A phenylalanine sits in a loop of this target, a DUF771 domain-containing protein from Jeotgalicoccus, offering a flat aromatic face between a helical surface and a glycine-rich turn. The binder set against it was a nanobody of 114 residues, numbered sequentially along the chain, as is the target, rather than by an antibody scheme.

Target sequence: MSGDLSLSLHAERMFVIMSSRGDLMKQFLEVKIEVPDTHVIITKEVYEQLQSQDFTGQYYYMKDLIRLTGRSRTWLNQNFLNQPDILKRIEPFTMFPKGKGSDWIFKATGLREYLENEFLEVLKSS

Starting nanobody: DVQLQESGGGLVQAGGSLRLSCAASGSTFPFDMMGWWRQAPGKEREFVARIFGGSPTELADSVKGRFTISIDSAENTLALQMNRLKPEDTAVYYCFAFKGDFYWGQGTQVTVSS

Backbone model:
Amino acid sequence: MSGDLSLSLHAERMFVIMSSRGDLMKQFLEVKIEVPDTHVIITKEVYEQLQSQDFTGQYYYMKDLIRLTGRSRTWLNQNFLNQPDILKRIEPFTMFPKGKGSDWIFKATGLREYLENEFLEVLKSS
Amino acid sequence: DVQLQESGGGLVQAGGSLRLSCAASGSTFPFDMMGWWRQAPGKEREFVARIFGGSPTELADSVKGRFTISIDSAENTLALQMNRLKPEDTAVYYCFAFKGDFYWGQGTQVTVSS
Repeated sequence: MSGDLSLSLHAERMFVIMSSRGDLMKQFLEVKIEVPDTHVIITKEVYEQLQSQDFTGQYYYMKDLIRLTGRSRTWLNQNFLNQPDILKRIEPFTMFPKGKGSDWIFKATGLREYLENEFLEVLKSS
Repeated sequence: DVQLQESGGGLVQAGGSLRLSCAASGSTFPFDMMGWWRQAPGKEREFVARIFGGSPTELADSVKGRFTISIDSAENTLALQMNRLKPEDTAVYYCFAFKGDFYWGQGTQVTVSS
């Protein structure tokens, strides 16, 4: 059995209050439920935070673009990062190398959205 | 208004060398990126080389070790040194540059005879 997990399920304490006039009042039951080792309980706020943005403030580099696309640096430079229409499209979330051995820098949110929605068309036309 | 003008093309025997130049208007120089594309007869344009801000370069695999790209900031010119030329290097070579928008040259013919 896994160790006790301190849970804050909204433990709704239900109390039954019975009036002498026969009105049925709410009943409350306090229940303890064990959470399996393979599961956690998180607040809705934490869940929404995990879903909303894992990449805010993060930056990607050429190595990440290679990893995310599965294409070589050579292919990316020849078929993607040298295409005028593509460069104009990605410029809002991209910093070009500045010289002196600097690298491409991409805002992670912008790059991932682009790769998800538009990169397949680049693959089809190459 | 930016203008790019290529020069230095011509006819050369296989194994020979050529140096292409691309002159840019001085009011826009330096560019964020400059480079060369080429187009052989009946083929699509092919990337050749590019340079960022005068330092980092990228060359196509087919020309790596034979071609060198450089910028002369004093003359506002882009150069492509082409050595050990092969017949498959025969093409029209286009200069391009980027700074907020793209600028293209008119092209210069390079012909490599066997």

All structures and all shifts in binding described here were computed, and none was checked by experiment.

At the start, the nanobody's CDR2 faced the target loop, with F52 against target F96, P97 and W104, while binder R50 and E58 reached toward target N77. In CDR3, binder F98 lay against target E91 and F96, D101 formed a salt bridge with target K88, and F102 covered target P84 and L87. Every mutation below is in the nanobody, and each mutant was made from, and compared with, the running best.

## Mutant 1: CDR2 and CDR3 together

The combination of F52→Y, P56→F, E58→L and F98→L was inferior by the score to the starting design. It added a hydroxyl to the ring facing target F96, P97 and W104, put a bulky ring where proline had met target G99, and removed the acid beside target N77. It also replaced the aromatic contact with target E91 and F96. The mutant could not be placed reliably on the target, so no single mutation can be blamed.

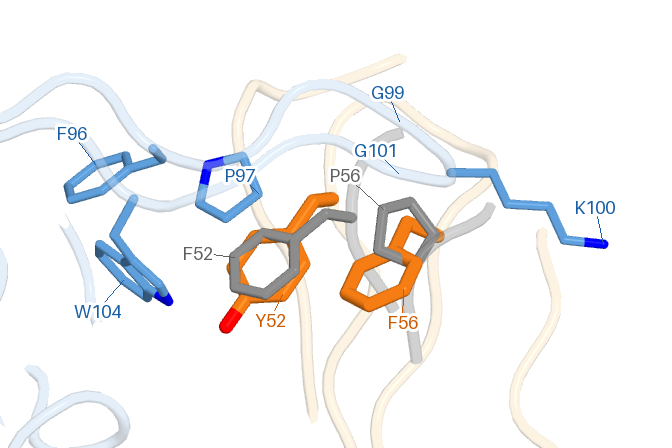
F52→Y and P56→F near target F96, P97, G99 and W104, with old side chains in gray, new ones in orange and target residues in blue. Only one of the repeated predictions is pictured each time, with dashes for its possible hydrogen bonds; only those that persist from model to model count as bonds in the text.

## Mutant 2: valine at 98

On its own, F98→V proved inferior by the score. The phenylalanine had reached from CDR3 to both target F96 and the side chain of target E91. Valine is also hydrophobic, but it is short and branched near the backbone. No dependable pose emerged, though a reasonable inference is that this spot needs the reach and flat face of the ring.

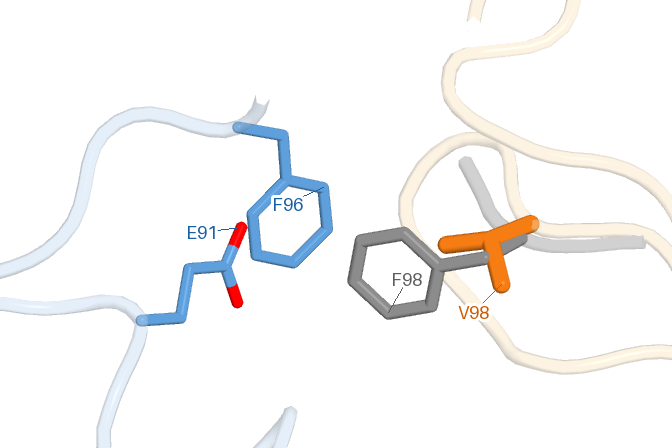
F98→V beside target E91 and F96, with the mutant laid onto the earlier design's pose.

## Mutant 3: tryptophan at 52

F52→W gave a mutant inferior by the score. The original ring had nestled among target F96, P97 and W104, which might seem to invite more aromatic surface. The larger indole may have been hard to accommodate there, but the modelled complex was too uncertain to show it.

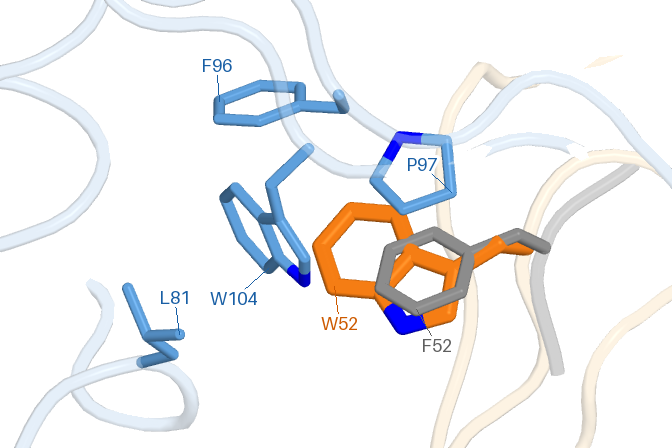
F52→W among target L81, F96, P97 and W104.

## Mutant 4: two serines in CDR3

With F98→S and G100→S, the design was inferior by the score. Binder G100 had made no lasting contact with the target, whereas F98 had covered target E91 and F96. A small polar serine would leave most of that surface bare. That agrees with the valine result, although the pose was unresolved and losing the glycine's flexibility could also have mattered.

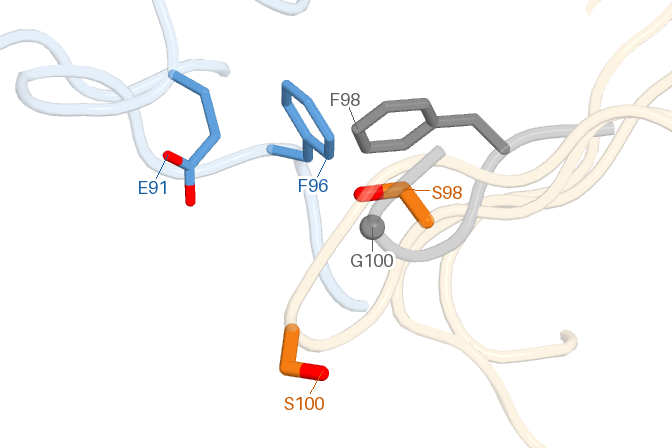
F98→S and G100→S near target E91 and F96.

## Mutant 5: larger rings and an amide

Next came F52→Y, F98→W, G100→A and D101→N, together inferior by the score. Both rings flanking target F96 grew, the glycine gained a methyl group, and the aspartate paired with target K88 lost its charge. Asparagine can still hydrogen bond but cannot form a salt bridge. With four mutations and no trustworthy pose, these possible costs could not be separated.

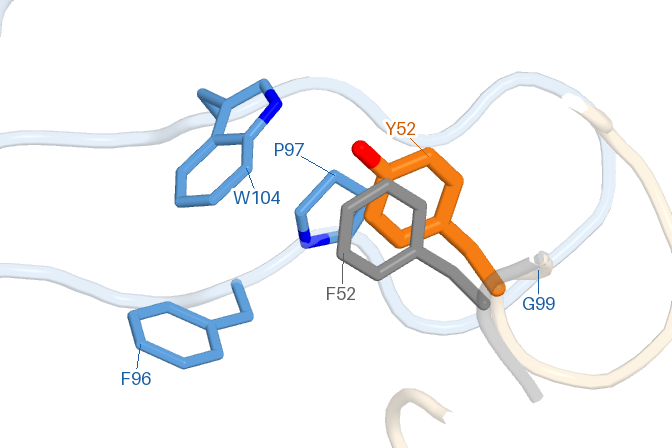
F52→Y beside target F96, P97, G99 and W104.

## Mutant 6: all three CDRs

The mutant carrying D32→M, F52→N, G100→K and F102→L was inferior by the score. Binder D32 in CDR1 had only grazed target F96. Asparagine at 52 offered a polar group to a largely nonpolar patch, lysine at 100 added positive charge to a loop that faced target K88, and leucine replaced the ring over target P84 and L87. Where the new side chains settled remained uncertain.

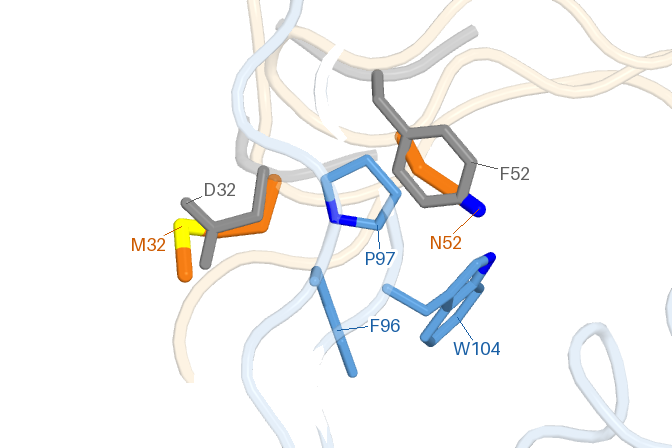
F52→N and D32→M near target F96, P97 and W104, with the mutant laid onto the earlier design's pose.

## Mutant 7: polar CDR2 residues and a glycine

P56→D, E58→N and F98→G were jointly inferior by the score. The first two altered the residues touching target G99 and N77, and the third removed the whole side chain that had met target E91 and F96. The missing ring is a plausible cause, given Mutant 2, but the prediction offered no firm binding geometry to support it.

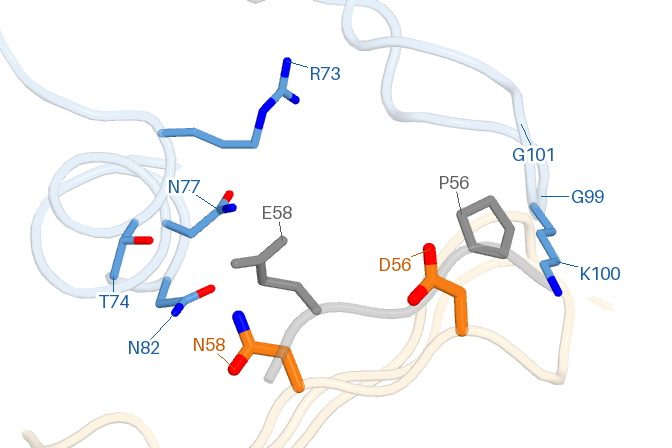
P56→D and E58→N near target N77, N82, G99 and K100.

## Mutant 8: arginine at 99

K99→R was superior by the score and became the running best. Neither the lysine nor the arginine at this CDR3 position kept a steady contact with the target, and the positive charge was conserved. Elsewhere, binder W37 lost its contact with target Q83, and binder R50 lost its hydrogen bond to target N77. The contacts do not explain the gain.

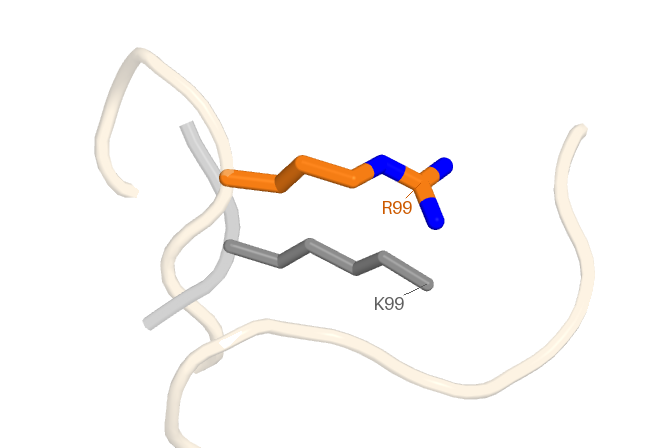
K99→R, with no target residue close enough to be drawn.

## Mutant 9: isoleucine at 52

Added to the R99 design, F52→I was far inferior by the score. It swapped the ring that touched target F96, P97 and W104 for a smaller, branched side chain, and no convincing pose was found. With the neighboring binder residues as they stood, isoleucine perhaps left too much of that patch uncovered.

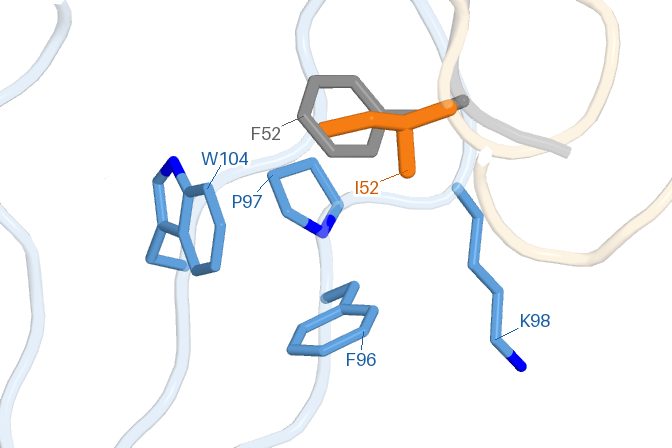
F52→I near target F96, P97, K98 and W104.

## Mutant 10: CDR1 and CDR2 together

Combining F29→S, M33→Q, F52→I and E58→D produced a design inferior by the score. Binder F29 had no regular target partner, but M33 had rested against target L87 and F96, a nonpolar setting that probably suits methionine better than glutamine. The ring at 52 was gone too, and the acid near target N77 was shorter. The placement was again unreliable, leaving each contribution unknown.

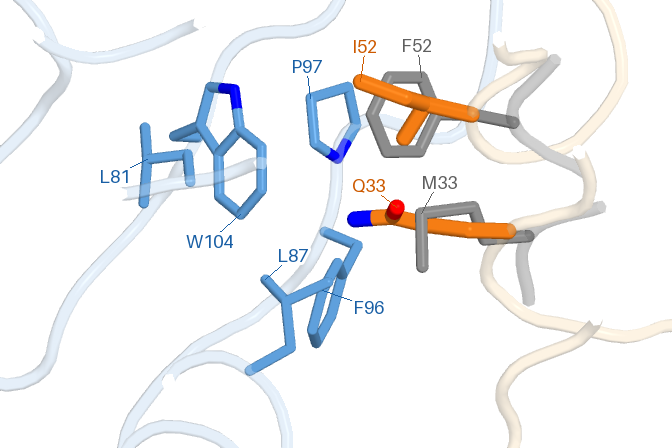
F52→I and M33→Q near target L81, L87, F96, P97 and W104.

## Mutant 11: histidine at 32 with three CDR2 mutations

D32→H, F52→I, P56→I and E58→D made a mutant superior by the score, and all four were carried forward. Histidine kept the aspartate's contact with target F96 and also lay against target E91, forming a hydrogen bond to it. A hydrogen-bond donor is a more natural neighbor for glutamate than another acid.

In CDR2, I52 touched only target P97, while I56 met target P97 and G99, where the proline had by then been meeting P97 and K98. D58 only brushed target N77, and binder D61 lost a hydrogen bond to target Q78. CDR3 gained contacts, with F98 reaching target L87, F102 reaching target K88, and the G100 backbone bonding to target E91.

The same F52→I had been very costly alone, so its effect appears to depend on its neighbors. The histidine and second isoleucine may have made up for the lost ring, though neither was tested separately.

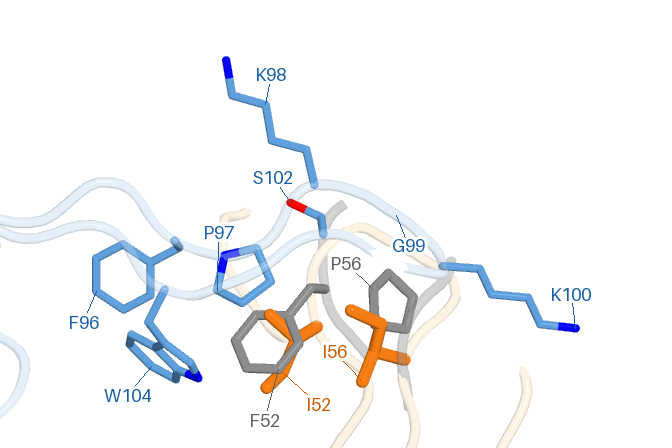
P56→I and F52→I against the target loop, including F96, P97, G99 and W104.

## Mutant 12: two prolines and two CDR3 mutations

The set G53→P, S55→P, F98→M and R99→Y came out far inferior by the score. Binder G53 had skimmed target P97, K98 and G99, and S55 had hydrogen bonded to the backbone of target K100. Prolines would restrict this turn and remove the serine hydroxyl. Methionine replaced a ring that now touched target L87, K88, E91 and F96, while R99 had been only at the edge of target E91. Several of these mutations could have hurt, and no reliable pose was available to distinguish them.

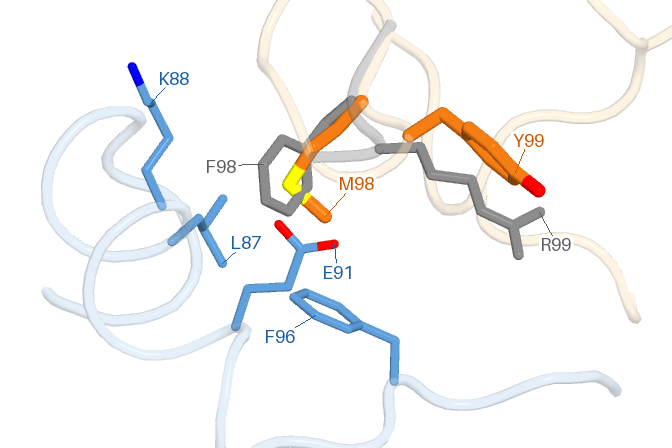
F98→M and R99→Y near target L87, K88, E91 and F96, with the mutant laid onto the earlier design's pose.

## Mutant 13: asparagine at 99

R99→N was about level with the running best by the score and was not kept. Both side chains made only glancing contact with target E91. Binder D61 regained its bond to target Q78, while H32 no longer lay snugly against target E91 and the G100 backbone lost its bond to that residue. Positive charge at 99 seemed dispensable in this background.

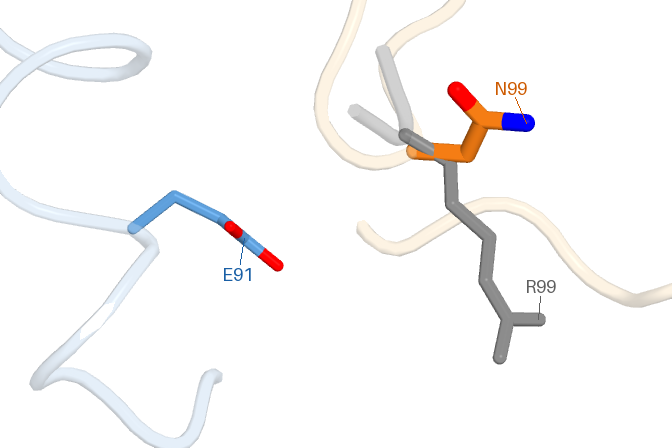
R99→N beside target E91.

## Mutant 14: serine at 29 and glutamine at 56

Pairing F29→S with I56→Q was superior by the score, making this the running best. Position 29 had no steady target contact before or after. Glutamine retained the isoleucine's contact with target P97 and added hydrogen bonds to the backbone of target G99 and S102, and the bond from binder D61 to target Q78 returned. An amide suits a glycine-rich turn with accessible backbone groups, so Q56 is a plausible contributor, but S29 may also have helped indirectly.

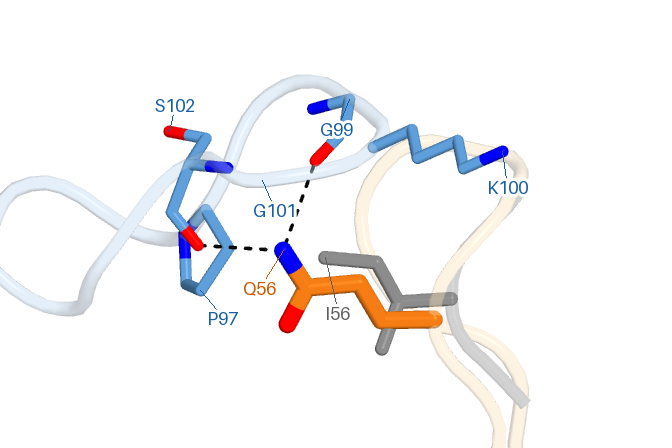
I56→Q beside target P97, G99 and S102.

## Mutant 15: positions 56, 59 and 102

Q56→I, L59→D and F102→A together were superior by the score, and all were kept. Returning to isoleucine gave up the two backbone hydrogen bonds for nonpolar contact with target P97 and G99. Binder L59 had grazed target Q78, whereas D59 had no steady partner. A102 only just reached target P84, where the phenylalanine had covered P84, L87 and K88.

The gains appeared at target N82, which now formed hydrogen bonds with both binder R50 and D58. Meanwhile R50 let go of the target L81 backbone, M33 of target F96, and D61 of target Q78. Removing the large ring may have let the nanobody settle toward N82, but the combined result does not show that isoleucine beats glutamine at 56.

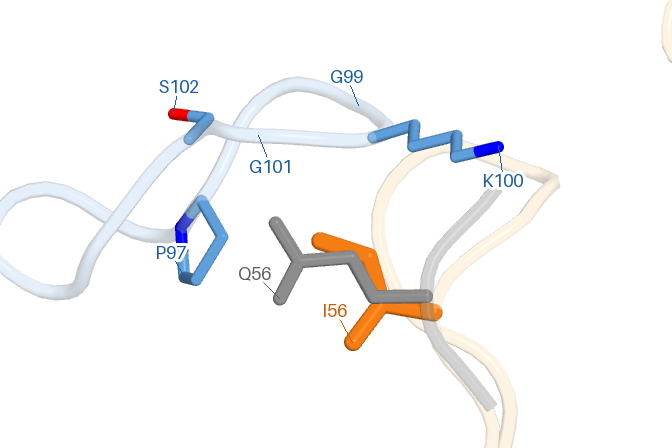
Q56→I beside target P97, G99 and S102.

## Mutant 16: glutamate at 58 and tryptophan at 101

D58→E with D101→W was far inferior by the score. The longer acid lost the hydrogen bond to target N82 and rested against target N77, while binder R50 lost its own bond to N77. Tryptophan still touched target K88 but could not replace the salt bridge. Two polar anchors were disturbed at once, and either or both could account for the drop.

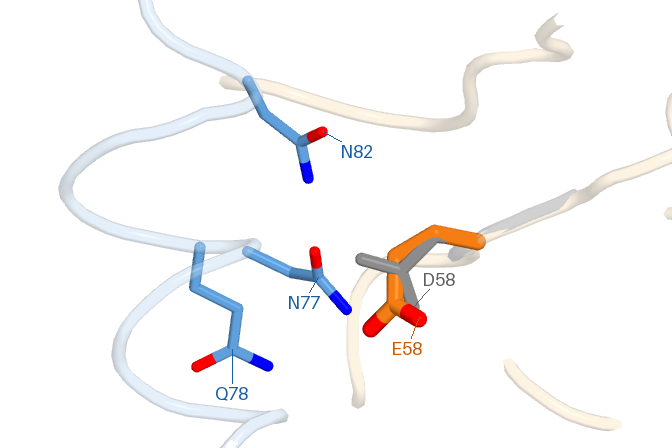
D58→E near target N77, Q78 and N82.

## The final design and what the target wants

The best design overall was Mutant 15, far superior by the score to the start and with a confidently predicted interface. It carried F29→S, D32→H, F52→I, P56→I, E58→D, L59→D, K99→R and F102→A.

Final nanobody: DVQLQESGGGLVQAGGSLRLSCAASGSTSPFHMMGWWRQAPGKEREFVARIIGGSITDDADSVKGRFTISIDSAENTLALQMNRLKPEDTAVYYCFAFRGDAYWGQGTQVTVSS

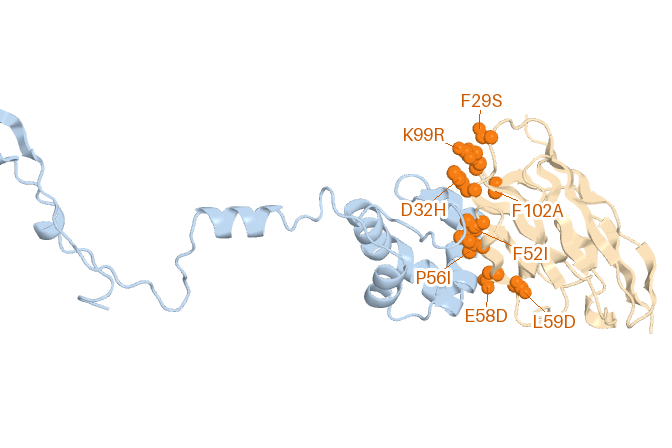
The whole final complex, with the target in pale blue, the binder in pale orange and side chains that differ from the start as orange spheres.

The predictions favored phenylalanine at binder 98, spanning target L87, K88, E91 and F96. Every mutant that replaced it was inferior, although only valine was tested alone. Around it they favored H32 against target F96, M33 against target L87, the G100 backbone bonded to target E91, and an acid at 101 for target K88.

Along the target loop, the favored arrangement was I52 against P97 and W104, supported by isoleucine or glutamine at 56, with S55 bonding to the target K100 backbone. On the helical side, it was R50 and the short acid D58 bonding to target N82, with R50 also holding target N77. Binder W37, F47, F96 and W104 supplied aromatic cover for target N82, Q83 and P84. Binder positions 29, 59 and 102 accepted small or polar residues, and 99 accepted arginine or asparagine.

The predictions argued against replacing F98, and against enlarging F52 or trimming it to isoleucine in isolation. On evidence from combined mutations only, they also disfavored prolines at 53 and 55, and lengthening D58 while giving up the charge at 101.